Q: The target is a ribosomal protein L7Ae/L30e/S12e/Gadd45 domain-containing protein from Synergistota, possibly just one domain of it.

Target sequence: MNDRLSGLLGIARKAGILFSGQDTVRAELRRGKRLLVILSGDHSRNVRSMIEGYRIRGICRVMVIGCLGREELGRLLSTGPTQIVGMPLENGLSEKIEKLLTEEVDRYEQDQGL

Starting minibinder, 64 residues: SLKELITRLVIEEGPSVRAAFDFFRRKGPAERERQYQRWRNPGLPDAMTLSDFAEQIRRAPAAQ

This is the structural model for those sequences.
């Protein structure tokens, strides 16, 4: 998952559609931009509370990468420690990124079952 | 379906896939269905949000 996530986030960054940091993401959401918001596993309560208001209104969807802390997510982005990024929802890249976790769930279900 | 609940839980709250599945797998089939209905029906007196499930998963023993 991490190599695929790094590649897709890298494409978003190179295309100029990846927003890093709480202030930048908040500014885009305040403008009404519909985003996929990606949070590190160790994101702050303040960040989650801010994002939750927009998520409830349907302005963003939220994806938590629980296995990655800020340092790890920052390394994937080639930046310093990063707890929050955003990118446009109406975008094939955002769909592919969300599918990484969905595919992991599907694979585990097939291997383990309920 | 329960898979739908687990998928949403992993994505939106961040428990590992294993932790989320193991939490529900240790329950019998009737109890799994009851837990799914608690999520689907927010009007119930014992309704559960994704955040509620995530908290229970964080508190569950890892022994199973």
């Amino acid at each position: 998952m991490n190599d695929r996530l790094s590649g897709l986030l890298g494409i978003a960054r190179k295309a100029g559609i990846l927003f890093s940091g709480q202030d930048t993401v908040r500014a885009e959401l305040r403008r009404g931009k519909r985003l996929l918001v990606i949070l590190s596993g160790d994101h702050s309560r303040n960040v989650r509370s801010m994002i939750e208001g927009y998520r409830i209104r349907g302005i963003c969807r939220v994806m938590v990468i629980g296995c990655l802390g800020r340092e790890e997510l920052g390394r994937l982005l080639s930046t310093g420690p990063t707890q929050i990024v955003g990118m446009p929802l109406e975008n094939g890249l955002s769909e592919k990124i969300e599918k990484l976790l969905t595919e992991e769930v599907d694979r585990y279900e097939q291997d383990q079952g309920l | 379906s329960l898979k739908e609940l687990i998928t949403r839980l992993v994505i939106e709250e961040g428990p590992s896939v294993r932790a989320a599945f193991d939490f529900f797998r240790r329950k019998g089939p009737a109890e799994r269905e009851r837990q799914y209905q608690r999520w689907r029906n927010p009007g119930l007196p014992d309704a559960m949000t994704l955040s509620d499930f995530a908290e229970q998963i964080r508190r569950a023993p890892a022994a199973q």

How does this design sit?

A: Every structure and every verdict on binding here is computed, not measured. On the binder's first helix, Lys3 forms salt bridges with target Asp106 and Glu109, and Val10 rests on target Val105. Ile11 packs against target Met63 and Leu101 and makes a backbone hydrogen bond with Val64, on a target strand. Target Arg48 hydrogen-bonds to the backbone of binder Glu12 and pairs with binder Glu13.

The second helix lays Val17, Arg18 and Phe21 along the target helix bearing Val105 and Tyr108. Binder Leu2, Phe21, Arg25 and Arg32 gather around Leu114, the target's last residue.

Q: Quick check on binder mutations Glu12→Met + Phe21→Lys: gain, loss, or wash?

A: A large predicted loss. Phe21 covered target Val105, Tyr108, Glu109 and Leu114, and Glu12 bonded to target Arg48; the mutant cannot be placed reliably. A charged lysine plausibly suits that largely nonpolar patch poorly, though either mutation could contribute.

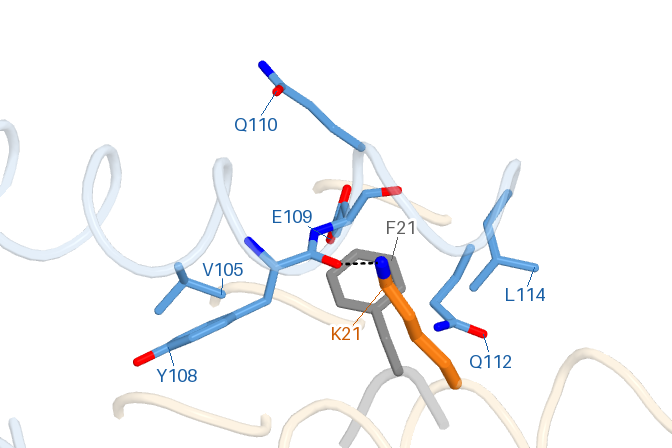
Phe21→Lys near target Val105, Tyr108, Glu109 and Leu114, with the old side chain gray, the new one orange and target residues blue. These views use one predicted model apiece and draw its polar contacts as dashes; only those that persist from model to model count as bonds in the text.

Q: Might Phe21→Met + Arg25→Lys be expected to bind more poorly?

A: Yes, poorer binding is expected. Both original residues touched target Leu114, and the new arrangement is uncertain. Methionine keeps the greasy character and lysine the charge, so the loss may reflect shape, as neither has its predecessor's flat end.

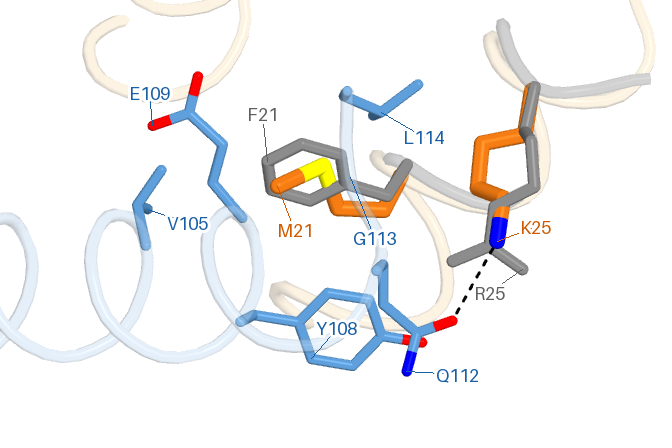
Phe21→Met + Arg25→Lys beside target Val105, Tyr108, Glu109 and Leu114.

Q: Compared with the current lead, does Arg18→Ala + Met48→Leu improve binding?

A: Yes, predicted binding improves, and this mutant becomes the lead. Alanine still packs on target Tyr108, so that contact apparently needs no long, charged side chain. Binder position 48, in a loop, has no steady target contact either way. The credit cannot be divided.

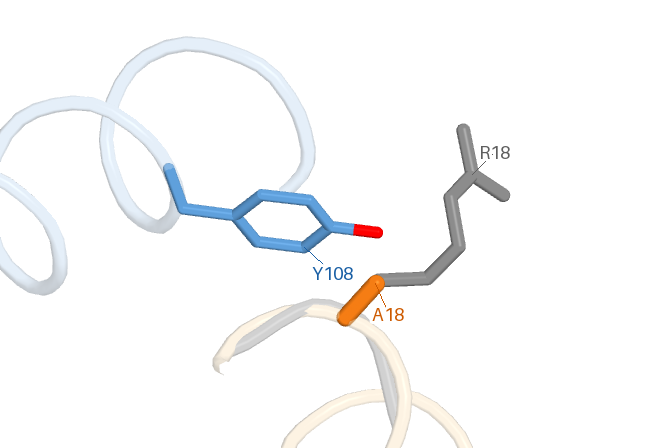
Arg18→Ala next to target Tyr108.

Q: Lys27→Leu + Pro45→Ala: gain, loss, or wash?

A: A predicted wash, so the lead stands. Both are binder loop positions with no lasting hold on the target, before or after.

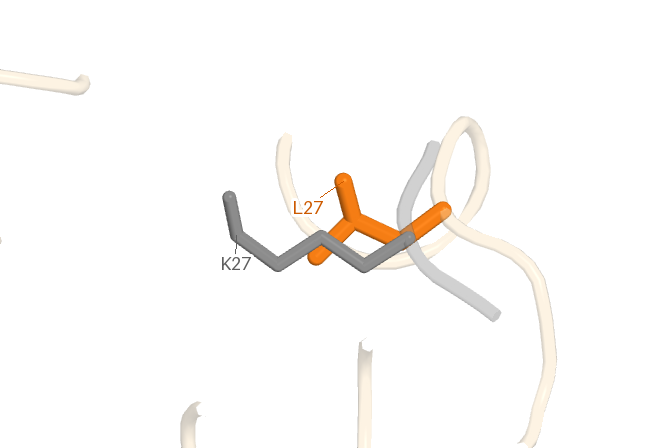
Lys27→Leu, with no target residue near enough to draw.

Q: Should Arg26→Lys + Gln35→Glu weaken binding?

A: No; it should be similar, and neither is kept. These positions, on the binder's second and third helices, stay clear of the interface, which may be why the added negative charge matters little.

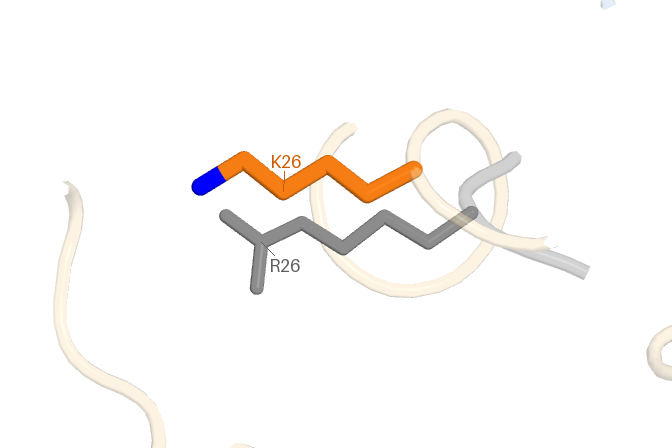
Arg26→Lys, with no target residue in range.

Q: Does Ile11→Val + Phe53→Gln bind better than the current lead?

A: No, predicted binding declines. Val11 keeps target Leu101 and the backbone bond to Val64, but loses Met63 in this model, while binder Leu2 leaves target Leu114. Position 53, on the binder's fourth helix, has no steady target contact. Thinner packing could matter, but the pair does not establish which mutation is responsible.

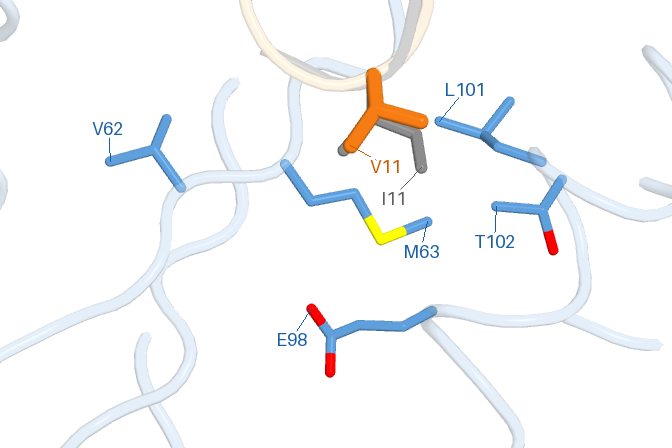
Ile11→Val among target Val62, Met63, Leu101 and Thr102.

Q: Glu13→Asp + Phe21→Ala: up, down, or level?

A: Far down, by prediction, with no dependable bound structure. Aspartate shortens the side chain that reached target Arg48, and alanine removes the ring spanning target Val105 to Leu114. Two anchors may be weakened at once.

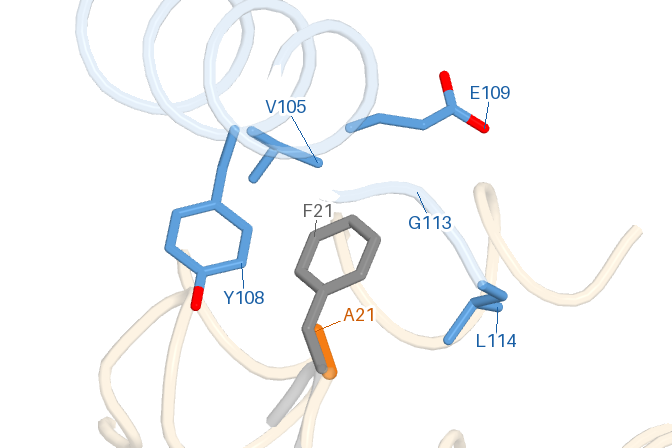
Phe21→Ala, overlaid on the earlier design's pose, with target Val105, Tyr108, Glu109 and Leu114.

Q: Might Leu2→Ile + Glu13→Asp bind more poorly?

A: Yes, much poorer binding is expected. Leu2 touched target Leu114 and Glu13 paired with target Arg48; where their replacements sit is unclear. Both swaps look conservative, but isoleucine branches closer to the backbone, and aspartate is one carbon shorter, perhaps too short for the salt bridge.

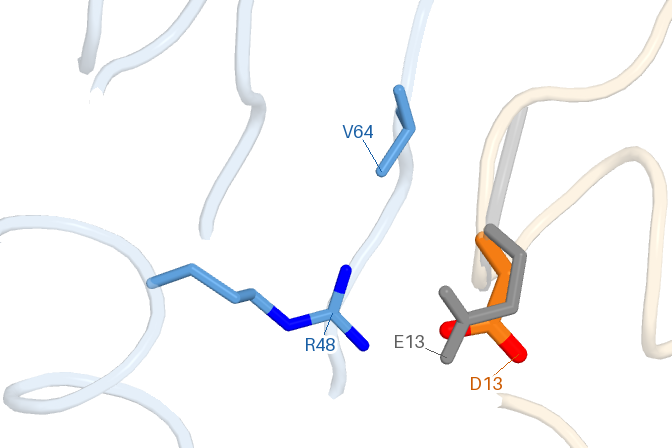
Glu13→Asp, laid onto the earlier design's pose, with target Arg48 and Val64.

Q: Is Phe21→Val + Phe24→Gln an improvement on the current lead?

A: No, computed binding falls sharply, and no convincing pose emerges. Phe24 only grazed target Leu114, whereas Phe21 lay at the heart of that patch. Valine probably covers too little of it, although losing a second ring could also unsettle the binder's helix.

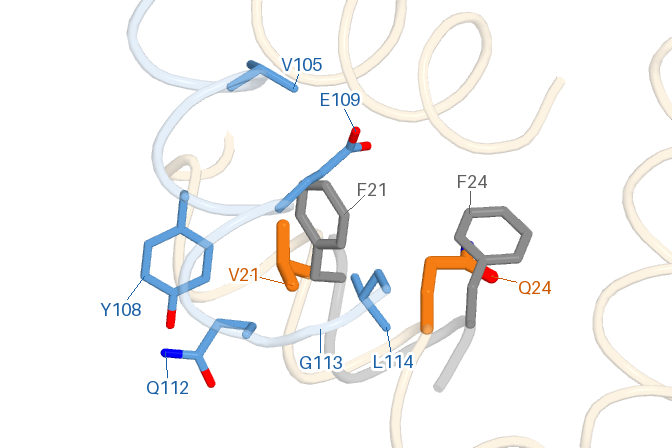
Phe21→Val + Phe24→Gln near target Val105, Tyr108, Glu109 and Leu114.

Q: Quick check on Thr7→Val + Phe21→Leu: gain, loss, or wash?

A: A large predicted loss, with the binder's placement unresolved. In the lead, Thr7 on the first helix rests against target Thr102; valine has a similar shape but no hydroxyl. Leucine is another nonpolar substitute for Phe21 in a losing pair, suggesting that greasiness alone is not enough there.

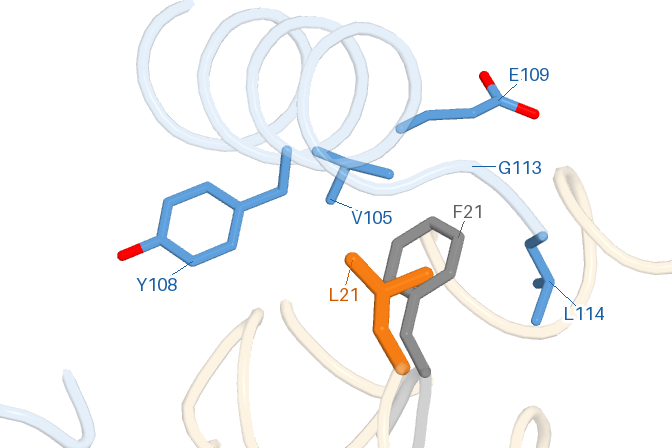
Phe21→Leu beside target Val105, Tyr108, Glu109 and Leu114.

Q: Would Glu13→Asp + Ala18→Trp be expected to bind less well?

A: Yes, far less well. The salt bridge to target Arg48 and the packing on target Tyr108 can no longer be traced with confidence. A rigid tryptophan might crowd a spot that accepted flexible arginine, but Asp13 has now appeared in three heavy losses and may be sufficient explanation.

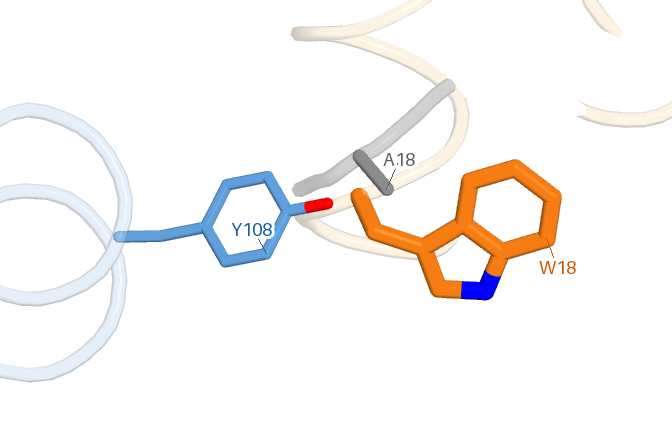
Ala18→Trp next to target Tyr108.

Q: Against the current lead, does Val10→Ser + Phe24→Ile improve binding?

A: No, it is predicted to be much worse, and the model finds no trustworthy fit. Val10 sat against target Leu101 and Val105, nonpolar neighbours that a small, polar serine would probably cover badly. Phe24 had only a glancing contact with target Leu114, but its replacement may contribute too.

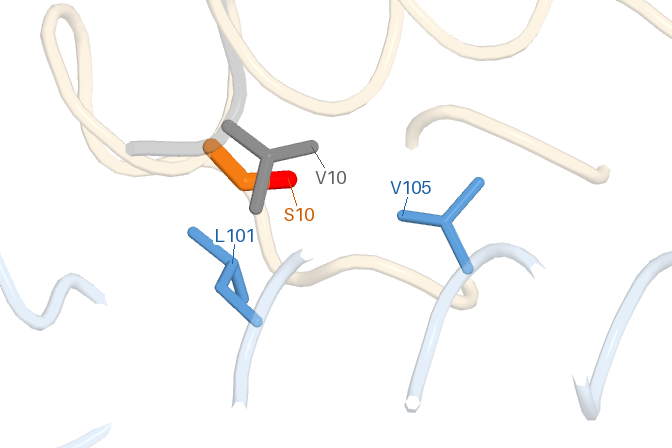
Val10→Ser facing target Leu101 and Val105.

Q: Ile11→Val + Arg25→Tyr: gain, loss, or wash?

A: A large predicted gain, and this becomes the lead. Val11 now keeps target Met63, Leu101 and the backbone bond to Val64, so valine can serve here. Tyr25 takes over arginine's contact with target Leu114, plausibly offering it a broader, uncharged surface. Binder Leu2 again leaves Leu114, so that contact seems dispensable. Since Val11 also featured in a loss, tyrosine is the likelier source of the gain, though it is not isolated.

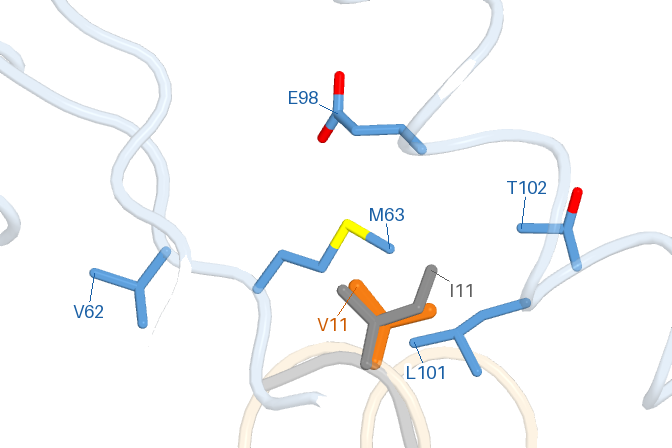
Ile11→Val with target Val62, Met63, Leu101 and Thr102.

Q: Might Ala47→Pro + Pro61→Val bind more poorly?

A: Yes, far poorer binding is expected. The binder shifts on the target, although neither position makes steady contact before or after. Proline restricts the backbone, so adding one to a loop and removing one from the fourth helix could alter the binder's shape; the contacts themselves give no explanation.

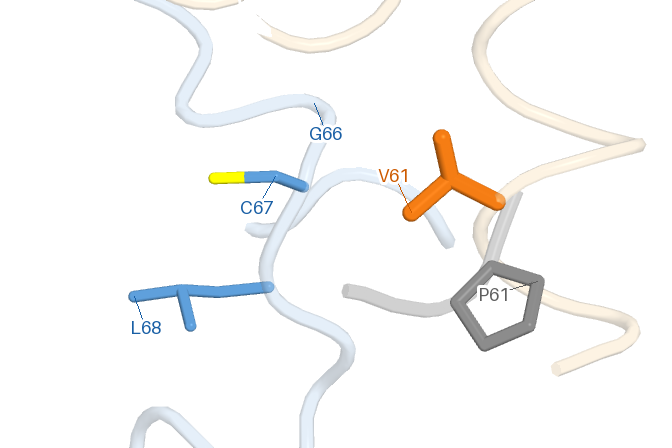
Pro61→Val, with the old binder laid onto the new pose, near target Gly66, Cys67 and Leu68.

Q: Does Arg26→Lys + Phe53→Gln improve on the current lead?

A: No, predicted binding is on a par, and the lead stays. Neither position engages the target in either design. Gln53 is tolerated here, so the earlier decline with Ile11→Val may depend on the combination or the surrounding sequence.

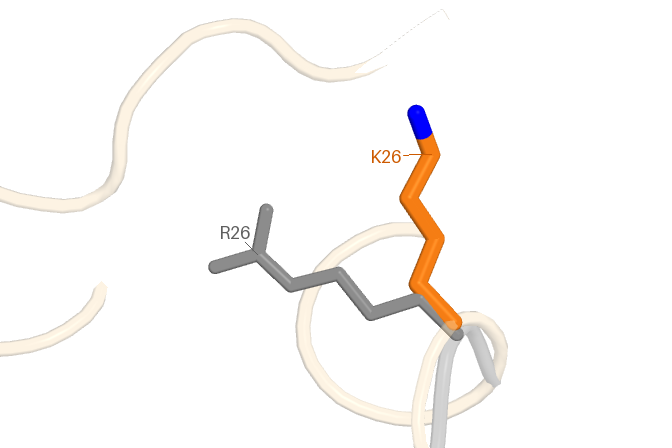
Arg26→Lys, with no target residue close enough to show.

Q: Val10→Trp + Glu12→Val: up, down, or level?

A: Far down in the predictions, with no reliable pose. Tryptophan may be too bulky where Val10 met target Val105. Glu12 bonded to target Arg48 through its backbone, which valine could do in principle, though valine is less comfortable in a helix.

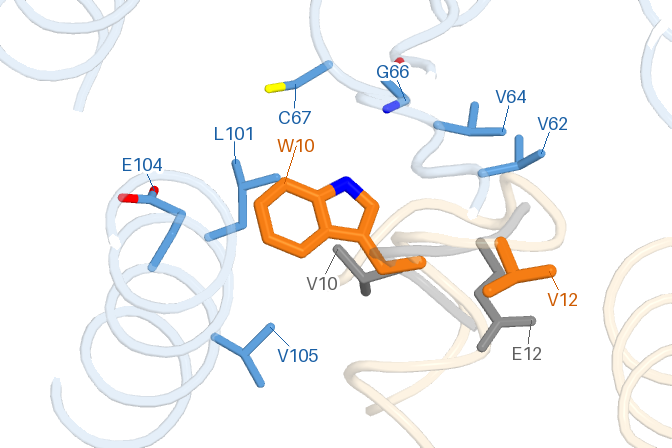
Val10→Trp + Glu12→Val near target Val62, Val64, Leu101 and Val105.

Q: Should Thr7→Ser + Tyr25→Val be expected to bind more poorly?

A: Yes, much more poorly. Ser7 gives up threonine's packing on target Thr102 and merely brushes target Val105, while binder Lys3 stops packing on target Asp106. Val25 still touches target Leu114, but with a smaller side chain. Trimming both positions plausibly loosens both helices' grip.

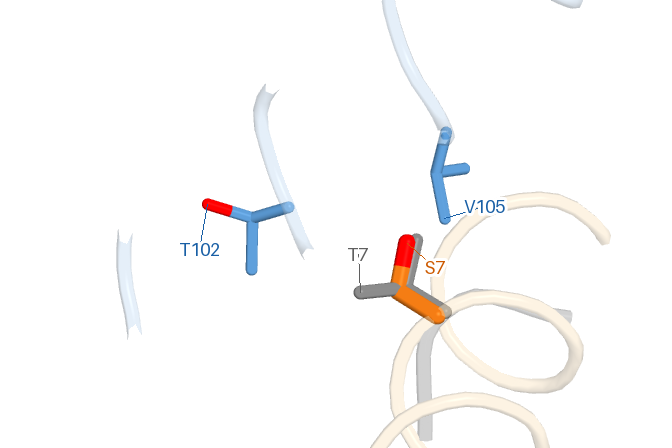
Thr7→Ser beside target Thr102 and Val105.

Q: Compared with the current lead, does Lys27→Leu + Pro61→Val improve binding?

A: Yes, predicted binding improves, and both are carried forward. Neither position holds the target steadily, before or after, so contacts do not explain the gain. Leu27 was previously part of a wash and Val61 part of a heavy loss, which now casts suspicion on its partner there, Ala47→Pro.

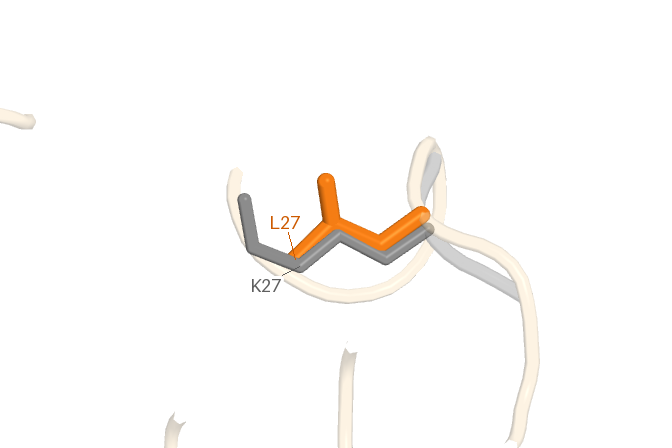
Lys27→Leu, with no target residue nearby to draw.

Q: Where does that leave the design?

A: That mutant is the best overall, predicted to bind far better than the start, with a confidently modelled interface. It carries Ile11→Val + Arg18→Ala + Arg25→Tyr + Lys27→Leu + Met48→Leu + Pro61→Val.

Final sequence: SLKELITRLVVEEGPSVAAAFDFFYRLGPAERERQYQRWRNPGLPDALTLSDFAEQIRRAVAAQ

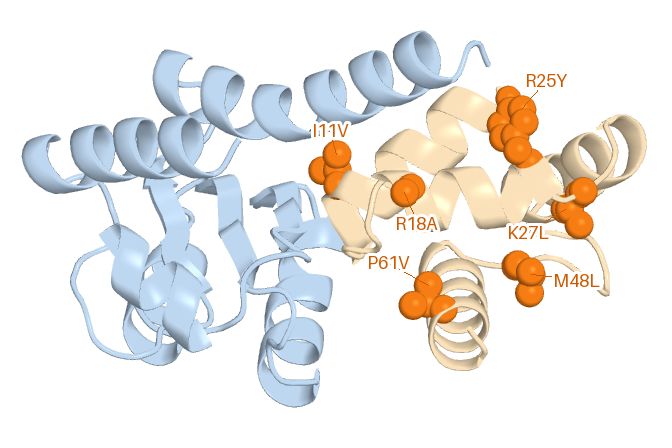
The final complex, with the target pale blue, the binder pale orange and side chains that differ from the start as orange spheres.

Q: What does this target want from a binder?

A: The predictions favor two helices with closely fitted nonpolar packing, flanked by salt bridges. Mutations came in pairs, so preferences at single positions are inferences.

On the second helix, they favor Phe21 across target Val105, Tyr108, Glu109 and Leu114, and an aromatic Tyr25 against Leu114. Val17 packs on target Glu104, Val105 and Tyr108, and a small Ala18 suffices beside Tyr108.

On the first helix, they favor Thr7 on target Thr102, a compact nonpolar Val10 on Val105, and valine or isoleucine at 11 on Met63 and Leu101, with its backbone bonded to Val64. Binder Lys3 supplies a positive charge for target Asp106 and Glu109, while Glu13 and the backbone of Glu12 hold target Arg48. Binder Arg8 lies near target Arg55, a possible repulsion that remains untested.

The predictions argue against replacing Phe21 with a nonaromatic residue, shortening Glu13, making position 10 polar or bulky, and trimming positions 7 and 25 together. Proline at 47 also looks risky, even though it has no steady contact with the target.